# A two-helix minibinder against nucleoside 2-deoxyribosyltransferase

Target, nucleoside 2-deoxyribosyltransferase: MKITICGSVKFAKKLVEIHSKLKELGHEPMMHEDMFGIADGTASELIDGISLNHAEIKRKHNFIRWWHDCIKSGDAILVCNFDKNGVSNYVGGNTLMEIGFAHVNDKKVFLLNPVPKQVPYVDEIEAMVDVVINGDLSKIK

Starting binder, 64 residues: SREERERDRQRERDERRILEGLGRLIEAMKEDPDIDEETIRLFEELYAMIARKLKETRERMARQ

Predicted starting complex, target first:
Amino acid sequence: MKITICGSVKFAKKLVEIHSKLKELGHEPMMHEDMFGIADGTASELIDGISLNHAEIKRKHNFIRWWHDCIKSGDAILVCNFDKNGVSNYVGGNTLMEIGFAHVNDKKVFLLNPVPKQVPYVDEIEAMVDVVINGDLSKIK
Amino acid sequence: SREERERDRQRERDERRILEGLGRLIEAMKEDPDIDEETIRLFEELYAMIARKLKETRERMARQ
């Protein structure tokens, strides 16, 4: 399955591990190449949740377009929703946009962990998510 | 079939719910000076795509 990995750059190391495990299971996991550099400490310019200048805003939108195109080209997304900022299983605004793009393009939406309860868009996530896999990558079919 | 009609009813409820929540989020973003206009436009595009999907679902339901 061609599956786009979605998640905060804060968790880049975990995202790379999930990428490897999905490959071992026979999937074609998709992730922006900069994520690998962030994970190994060689690229730090992708900082989540910070204030952005104009050049950083343009870079943010180029990432969004890349993820959007990647989702349209694949079969599914895997949202890797870890704890962040005191919220269990956090899903931020950019990830919500990616879930929405997958949903409208009829791509399957997998959540790694349960739907977050402490975000203003819980109901929307619940309506768009197809499968909560609870850490079990073998449920991705 | 009955199963197809039930799926359309559930889809209509879900898409309506999503649009209501997304609309509120977009209005909140417009009032926040830290959110750039291009990000708002991307969410508005998503809203429009979901709205089109809801309209298609409602048209299918009306033909039943």

The site is mostly helical. Target Met97, Gly100, Phe101 and Val104 form a nonpolar patch that meets the binder's helix 2, flanked by target Lys60 and His61 on one side and His103 and Asp106 on the other. Binder helix 1 runs past target His103, Glu124, Ala127 and Met128. All structures and binding outcomes here are computed, not measured.

## Helix 1 and the turn into helix 2

For M29Y, the prediction is enhanced binding. Binder Met29, in helix 1, has no stable partner, whereas tyrosine just reaches target Gly93. The ring may cover a little more surface, though so light a contact explains little. This mutant becomes the current lead.

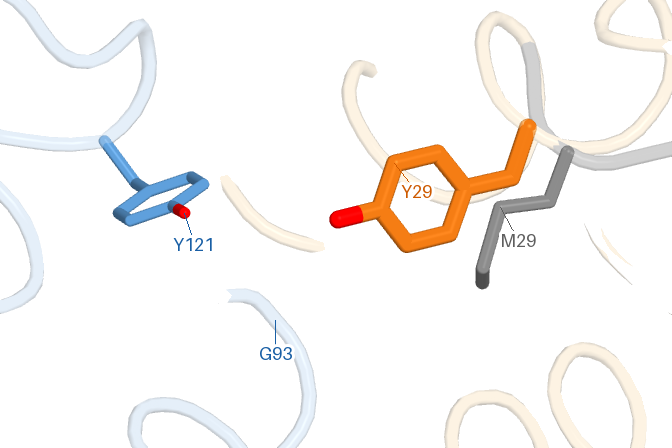
M29Y near target Gly93 and Tyr121, with the old side chain gray, the new one orange and target residues blue. Throughout, dashed lines are the polar contacts of just the one model drawn; the discussion ignores those that don't recur across predictions.

The mutant combining E15W, R17K and D36P loses much of its predicted affinity. In the current lead, loop residue Asp36 forms a salt bridge with target Lys60 and a hydrogen bond to His61. On binder helix 1, Arg17 bonds to the backbone of target Asp123, while Glu15 has no steady partner. Losing the loop carboxylate is a plausible cause, but the mutant cannot be placed reliably and the replacements cannot be separated.

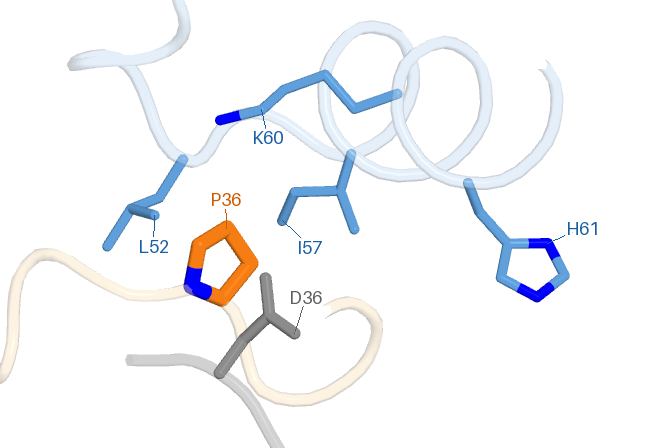
D36P beside target Leu52, Ile57, Lys60 and His61.

If E38N is introduced, binding is expected to suffer. Binder Glu38, early in helix 2, rests against target His61. Asparagine only grazes that ring, probably for lack of reach, and binder Asp36 loses its hydrogen bond to the same histidine.

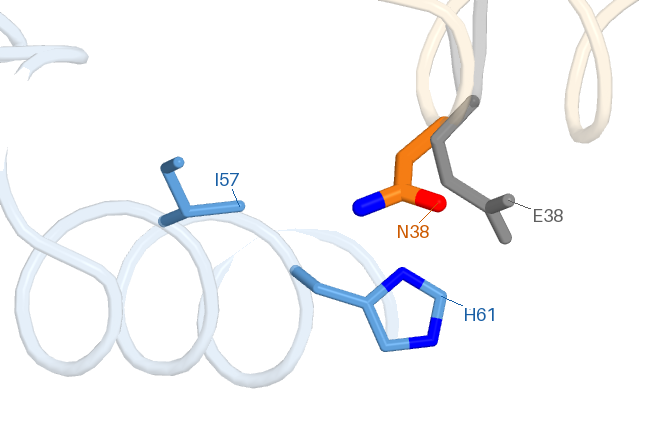
E38N with target Ile57 and His61.

## Around target Val104 and Ala127

K53H appears to impair modelled binding severely. Binder Lys53, in helix 2, lies against target Val104 and pairs with Asp106. Histidine is shorter and mostly uncharged, so it probably cannot keep that salt bridge, and no convincing complex emerges.

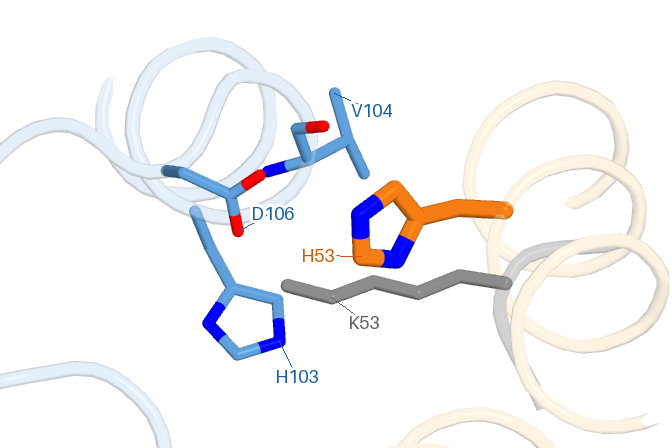
K53H with target His103, Val104 and Asp106.

The calculations indicate that D14F strongly disfavors complex formation. Binder Asp14, in helix 1, only brushes target Ala127, and the mutant has no dependable placement. That small contact does not account for so large a loss.

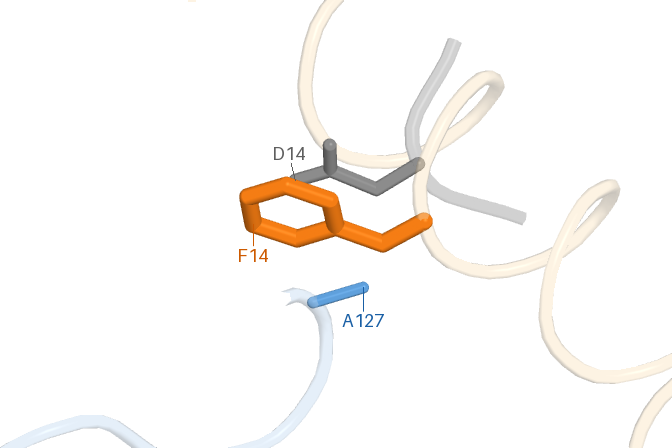
D14F beside target Ala127.

As a result of E15K, G21Y and D36Q, predicted affinity drops sharply. In binder helix 1, Glu15 is still unengaged and Gly21 skims target Glu124, where tyrosine might be crowded. Glutamine in the loop also removes the charge that pairs with target Lys60. With the bound arrangement uncertain, any of the three could be responsible.

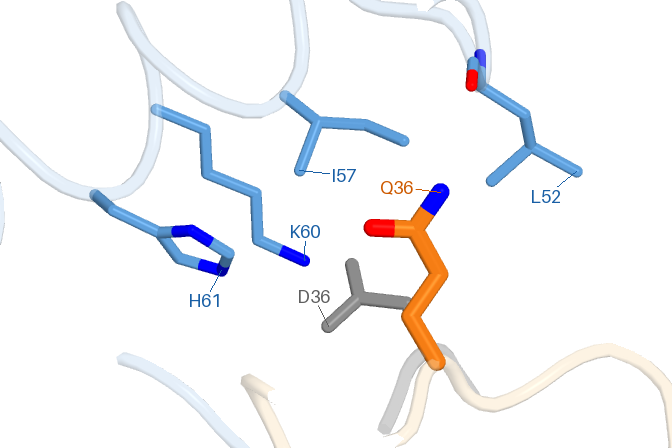
D36Q, overlaid on the earlier design's pose, with target Leu52, Ile57, Lys60 and His61.

## Along helix 2

For M49F, the predicted call is greatly reduced binding. Binder Met49 leans on target Val104, and the mutant finds no clear binding mode. Both side chains are hydrophobic, so the trouble may be shape: a rigid ring cannot adapt as methionine does.

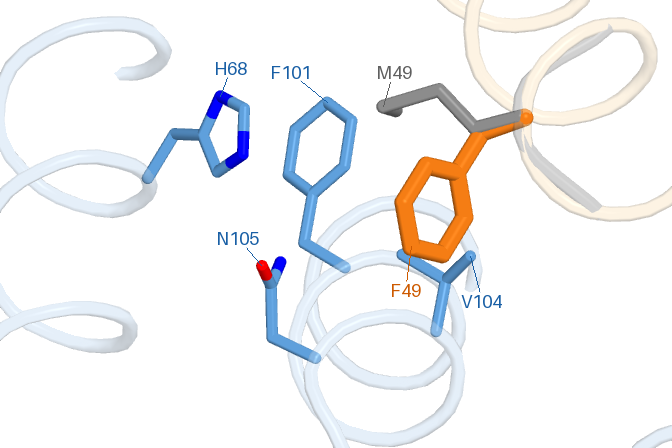
M49F, overlaid on the earlier design's pose, with target His68, Phe101, Val104 and Asn105.

The T57I mutant gains predicted affinity and becomes the current lead, retaining M29Y. Neither side chain at binder position 57 holds a target contact, so the interface offers no explanation. Isoleucine generally suits a helix better than threonine and might steady this stretch.

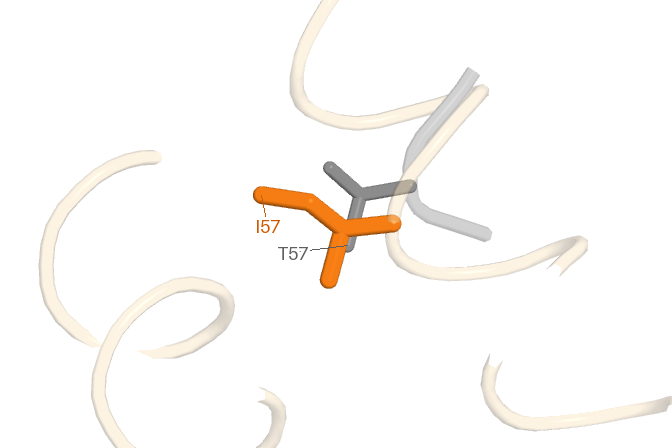
T57I, with no target residue close enough to draw.

If Y29W, L42V and E45R are introduced together, the computed verdict is weaker binding. Binder position 29, in helix 1, trades a faint contact with target Gly93 for one with Tyr121. Binder Val42 meets target Ile64 and Phe101 as well as leucine's partner Met97, and the previously unengaged position 45 now grazes target His68. Binder Ile50 gains target His103, but Arg17 loses its bond to target Asp123. Added contacts evidently need not make a better design.

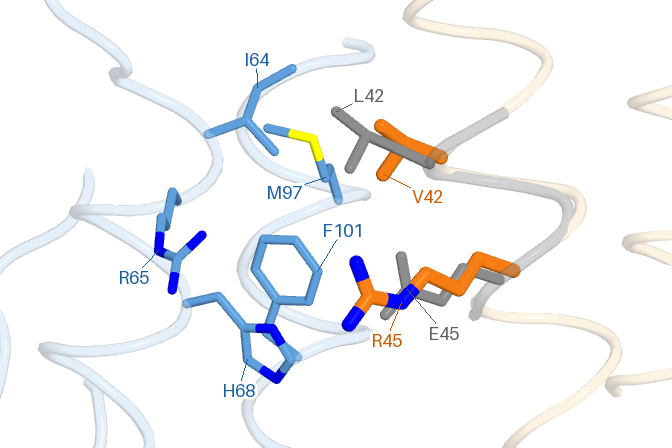
L42V and E45R with target Ile64, Arg65, His68, Met97 and Phe101.

Together, Y29V, E38N and L46Y appear to damage modelled binding badly, leaving no trustworthy complex. Binder Leu46 nestles against target Gly100, Phe101 and Val104, where tyrosine may be too large and polar. However, the mutant also gives up Tyr29 and Glu38, which now pairs with target Arg65, and E38N was already unfavorable alone.

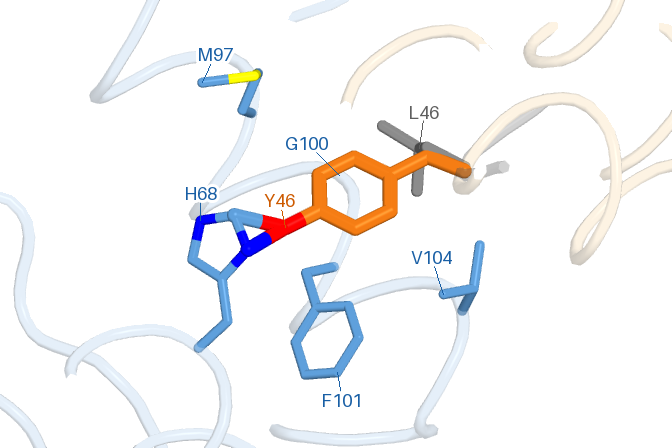
L46Y among target His68, Met97, Gly100, Phe101 and Val104.

Repeated on the current lead, K53H is again calculated to strongly disfavor complex formation. Here binder Lys53 bonds to the backbone of target Val104, besides touching that residue and pairing with Asp106. Histidine again yields no reliable placement, suggesting that lysine's reach and charge matter in both backgrounds.

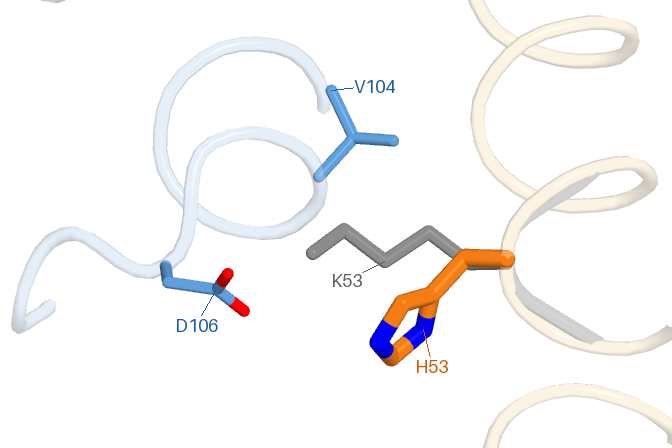
K53H, overlaid on the earlier design's pose, with target Val104 and Asp106.

With L42G, predicted affinity is gained, and this mutant becomes the current lead. Binder Leu42 presses on target Met97, whereas glycine only skims Met97 and Phe101. Binder Glu38 now lies against target Ile57 and Lys60 and hydrogen-bonds to His61, although binder Arg17 and Lys53 lose their bonds to the target backbone. Removing the side chain may let the start of helix 2 settle closer.

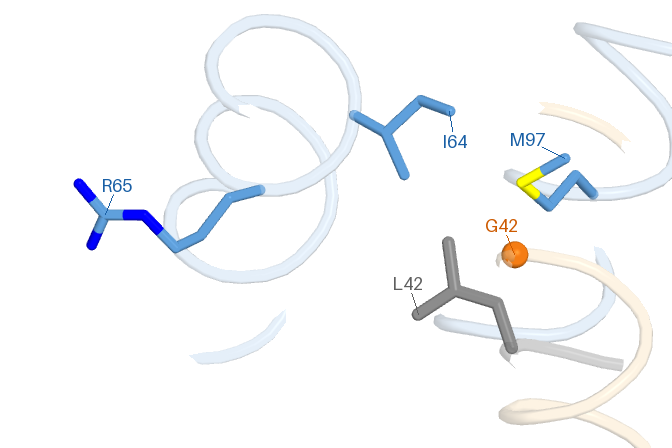
L42G with target Ile64, Arg65 and Met97.

## The helix ends and the loop

For E4Q, E37A and I57V, the prediction is essentially unchanged binding. These binder positions, the first in helix 1 and the others in helix 2, have no lasting target contact before or after. Binder Asp36 picks up target Leu52, while binder Thr39 loses a hydrogen bond to target Lys60. The current lead stays.

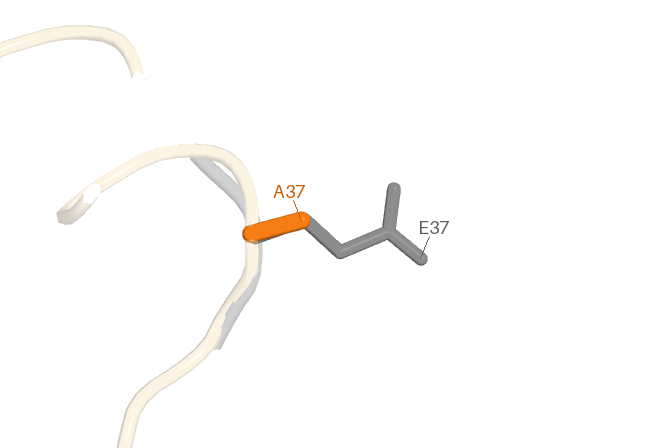
E37A, with no target residue near enough to show.

The I35V mutant roughly keeps its predicted affinity and is not carried forward. Neither residue at this binder loop position engages the target, which fits its tolerance for losing a carbon.

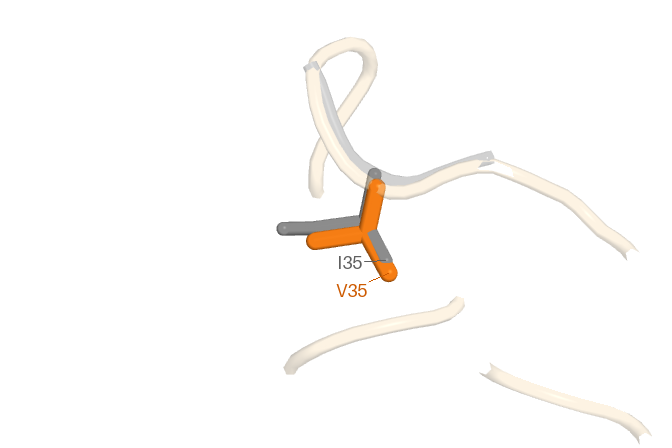
I35V, with no target residue within drawing range.

## The target helix from Gly93 to Val104

If E15I, Y29N and I50V are introduced, the expected result is severe impairment. In the current lead, Glu15 on helix 1 rests on target His103 and hydrogen-bonds to it, which an isoleucine side chain cannot do. Binder Tyr29 brushes target Gly93, and binder Ile50, on helix 2, meets target Val104. All three contacts could suffer, and the mutant's placement is too uncertain to say which matters.

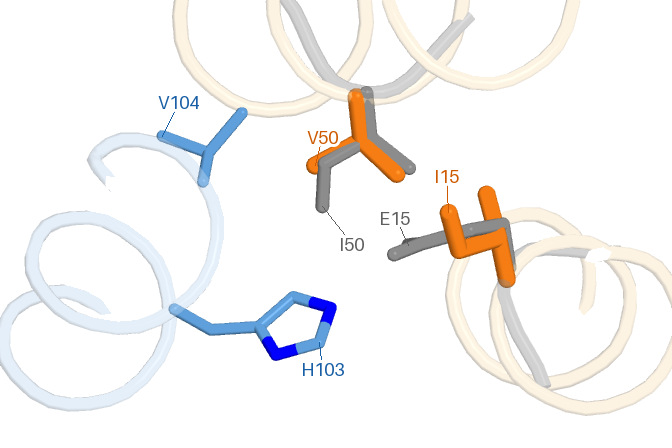
E15I and I50V, overlaid on the earlier design's pose, with target His103 and Val104.

E15L alone appears to weaken modelled binding. Leucine loses the hydrogen bond to target His103 and scarcely reaches it. Binder Ile18 also leaves that histidine, although binder Lys53 regains its bond to the backbone of target Val104. This suggests that the histidine prefers a polar partner here.

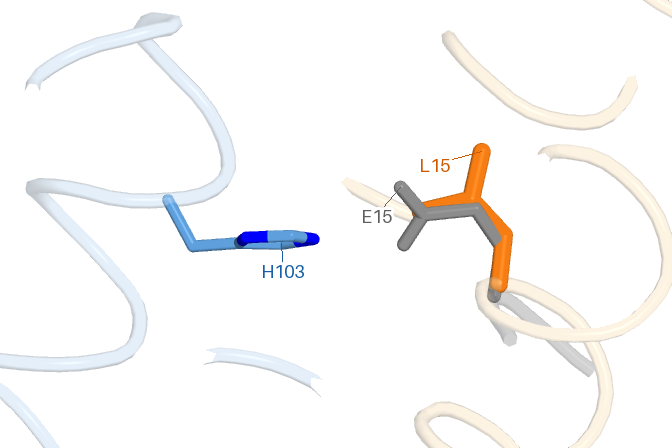
E15L beside target His103.

The calculations indicate that F43S heavily disfavors the complex. Binder Phe43, in helix 2, covers target Gly93, Leu96 and Met97, while serine keeps only Met97. Binder Leu46 gains target Met97, but binder Asp36 loses its salt bridge to target Lys60, and Glu38 comes away from target Ile57 and Lys60. The ring probably both buries nonpolar surface and helps seat the neighboring loop.

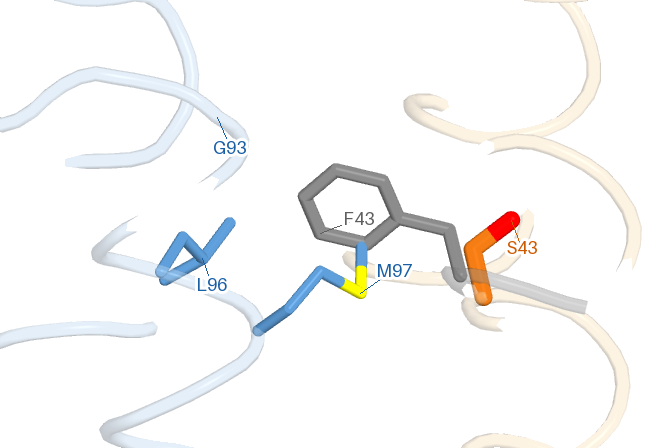
F43S with target Gly93, Leu96 and Met97.

As a result of E15D, I50T and M61I, predicted affinity rises, and all three are kept. Binder Asp15 preserves the hydrogen bond to target His103 without glutamate's packing, and binder Arg11 now lies against that histidine, bonding to its side chain and backbone. In helix 2, Thr50 touches target Val104 more lightly than isoleucine, and position 61 stays unengaged. The shorter acid may make room for Arg11, but no mutant isolates it.

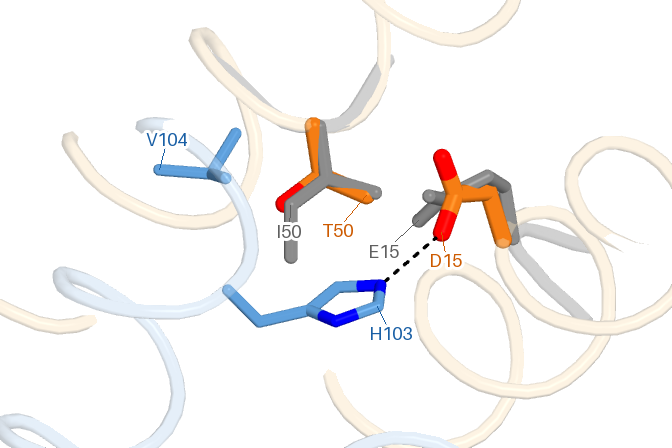
E15D and I50T with target His103 and Val104.

## The whole interface

The best design carries E15D, M29Y, L42G, I50T, T57I and M61I. It is predicted to bind far better than the starting binder, with a confidently modelled interface.

Final binder: SREERERDRQRERDDRRILEGLGRLIEAYKEDPDIDEETIRGFEELYAMTARKLKEIRERIARQ

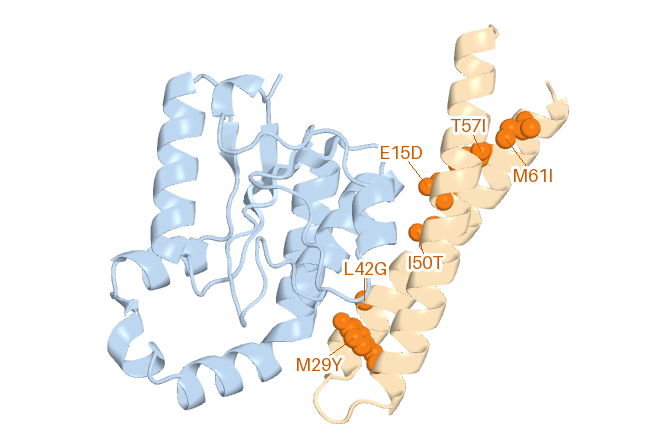
The final complex, with the target pale blue, the binder pale orange and side chains that differ from the start as orange spheres.

The predictions favor a nonpolar center of well-fitted binder side chains: aromatic Phe43 over target Gly93, Leu96 and Met97, aliphatic Leu46 against target Gly100, Phe101 and Val104, and flexible Met49 by target His68 and Val104. Binder Ile18, never varied, covers target His103, Ala127 and Met128. Binder Gly42, Tyr29 and Ile57 are each favored despite little or no direct contact.

Around that center, they favor complementary polar groups: acidic binder Asp36 and Glu38 by target Lys60 and His61, long, positive Lys53 facing target Asp106, and an acid at binder position 15 alongside Arg11 at target His103. Binder Arg24 and Glu45 add salt bridges to target Glu124 and Arg65, respectively, though neither is tested alone.

In the binder, the predictions argue against serine at 43, histidine at 53, phenylalanine at 14 or 49, asparagine at 38 and leucine at 15. Tyrosine at 21 or 46 and loss of the acid at 36 are also suspect, but appear only alongside other replacements.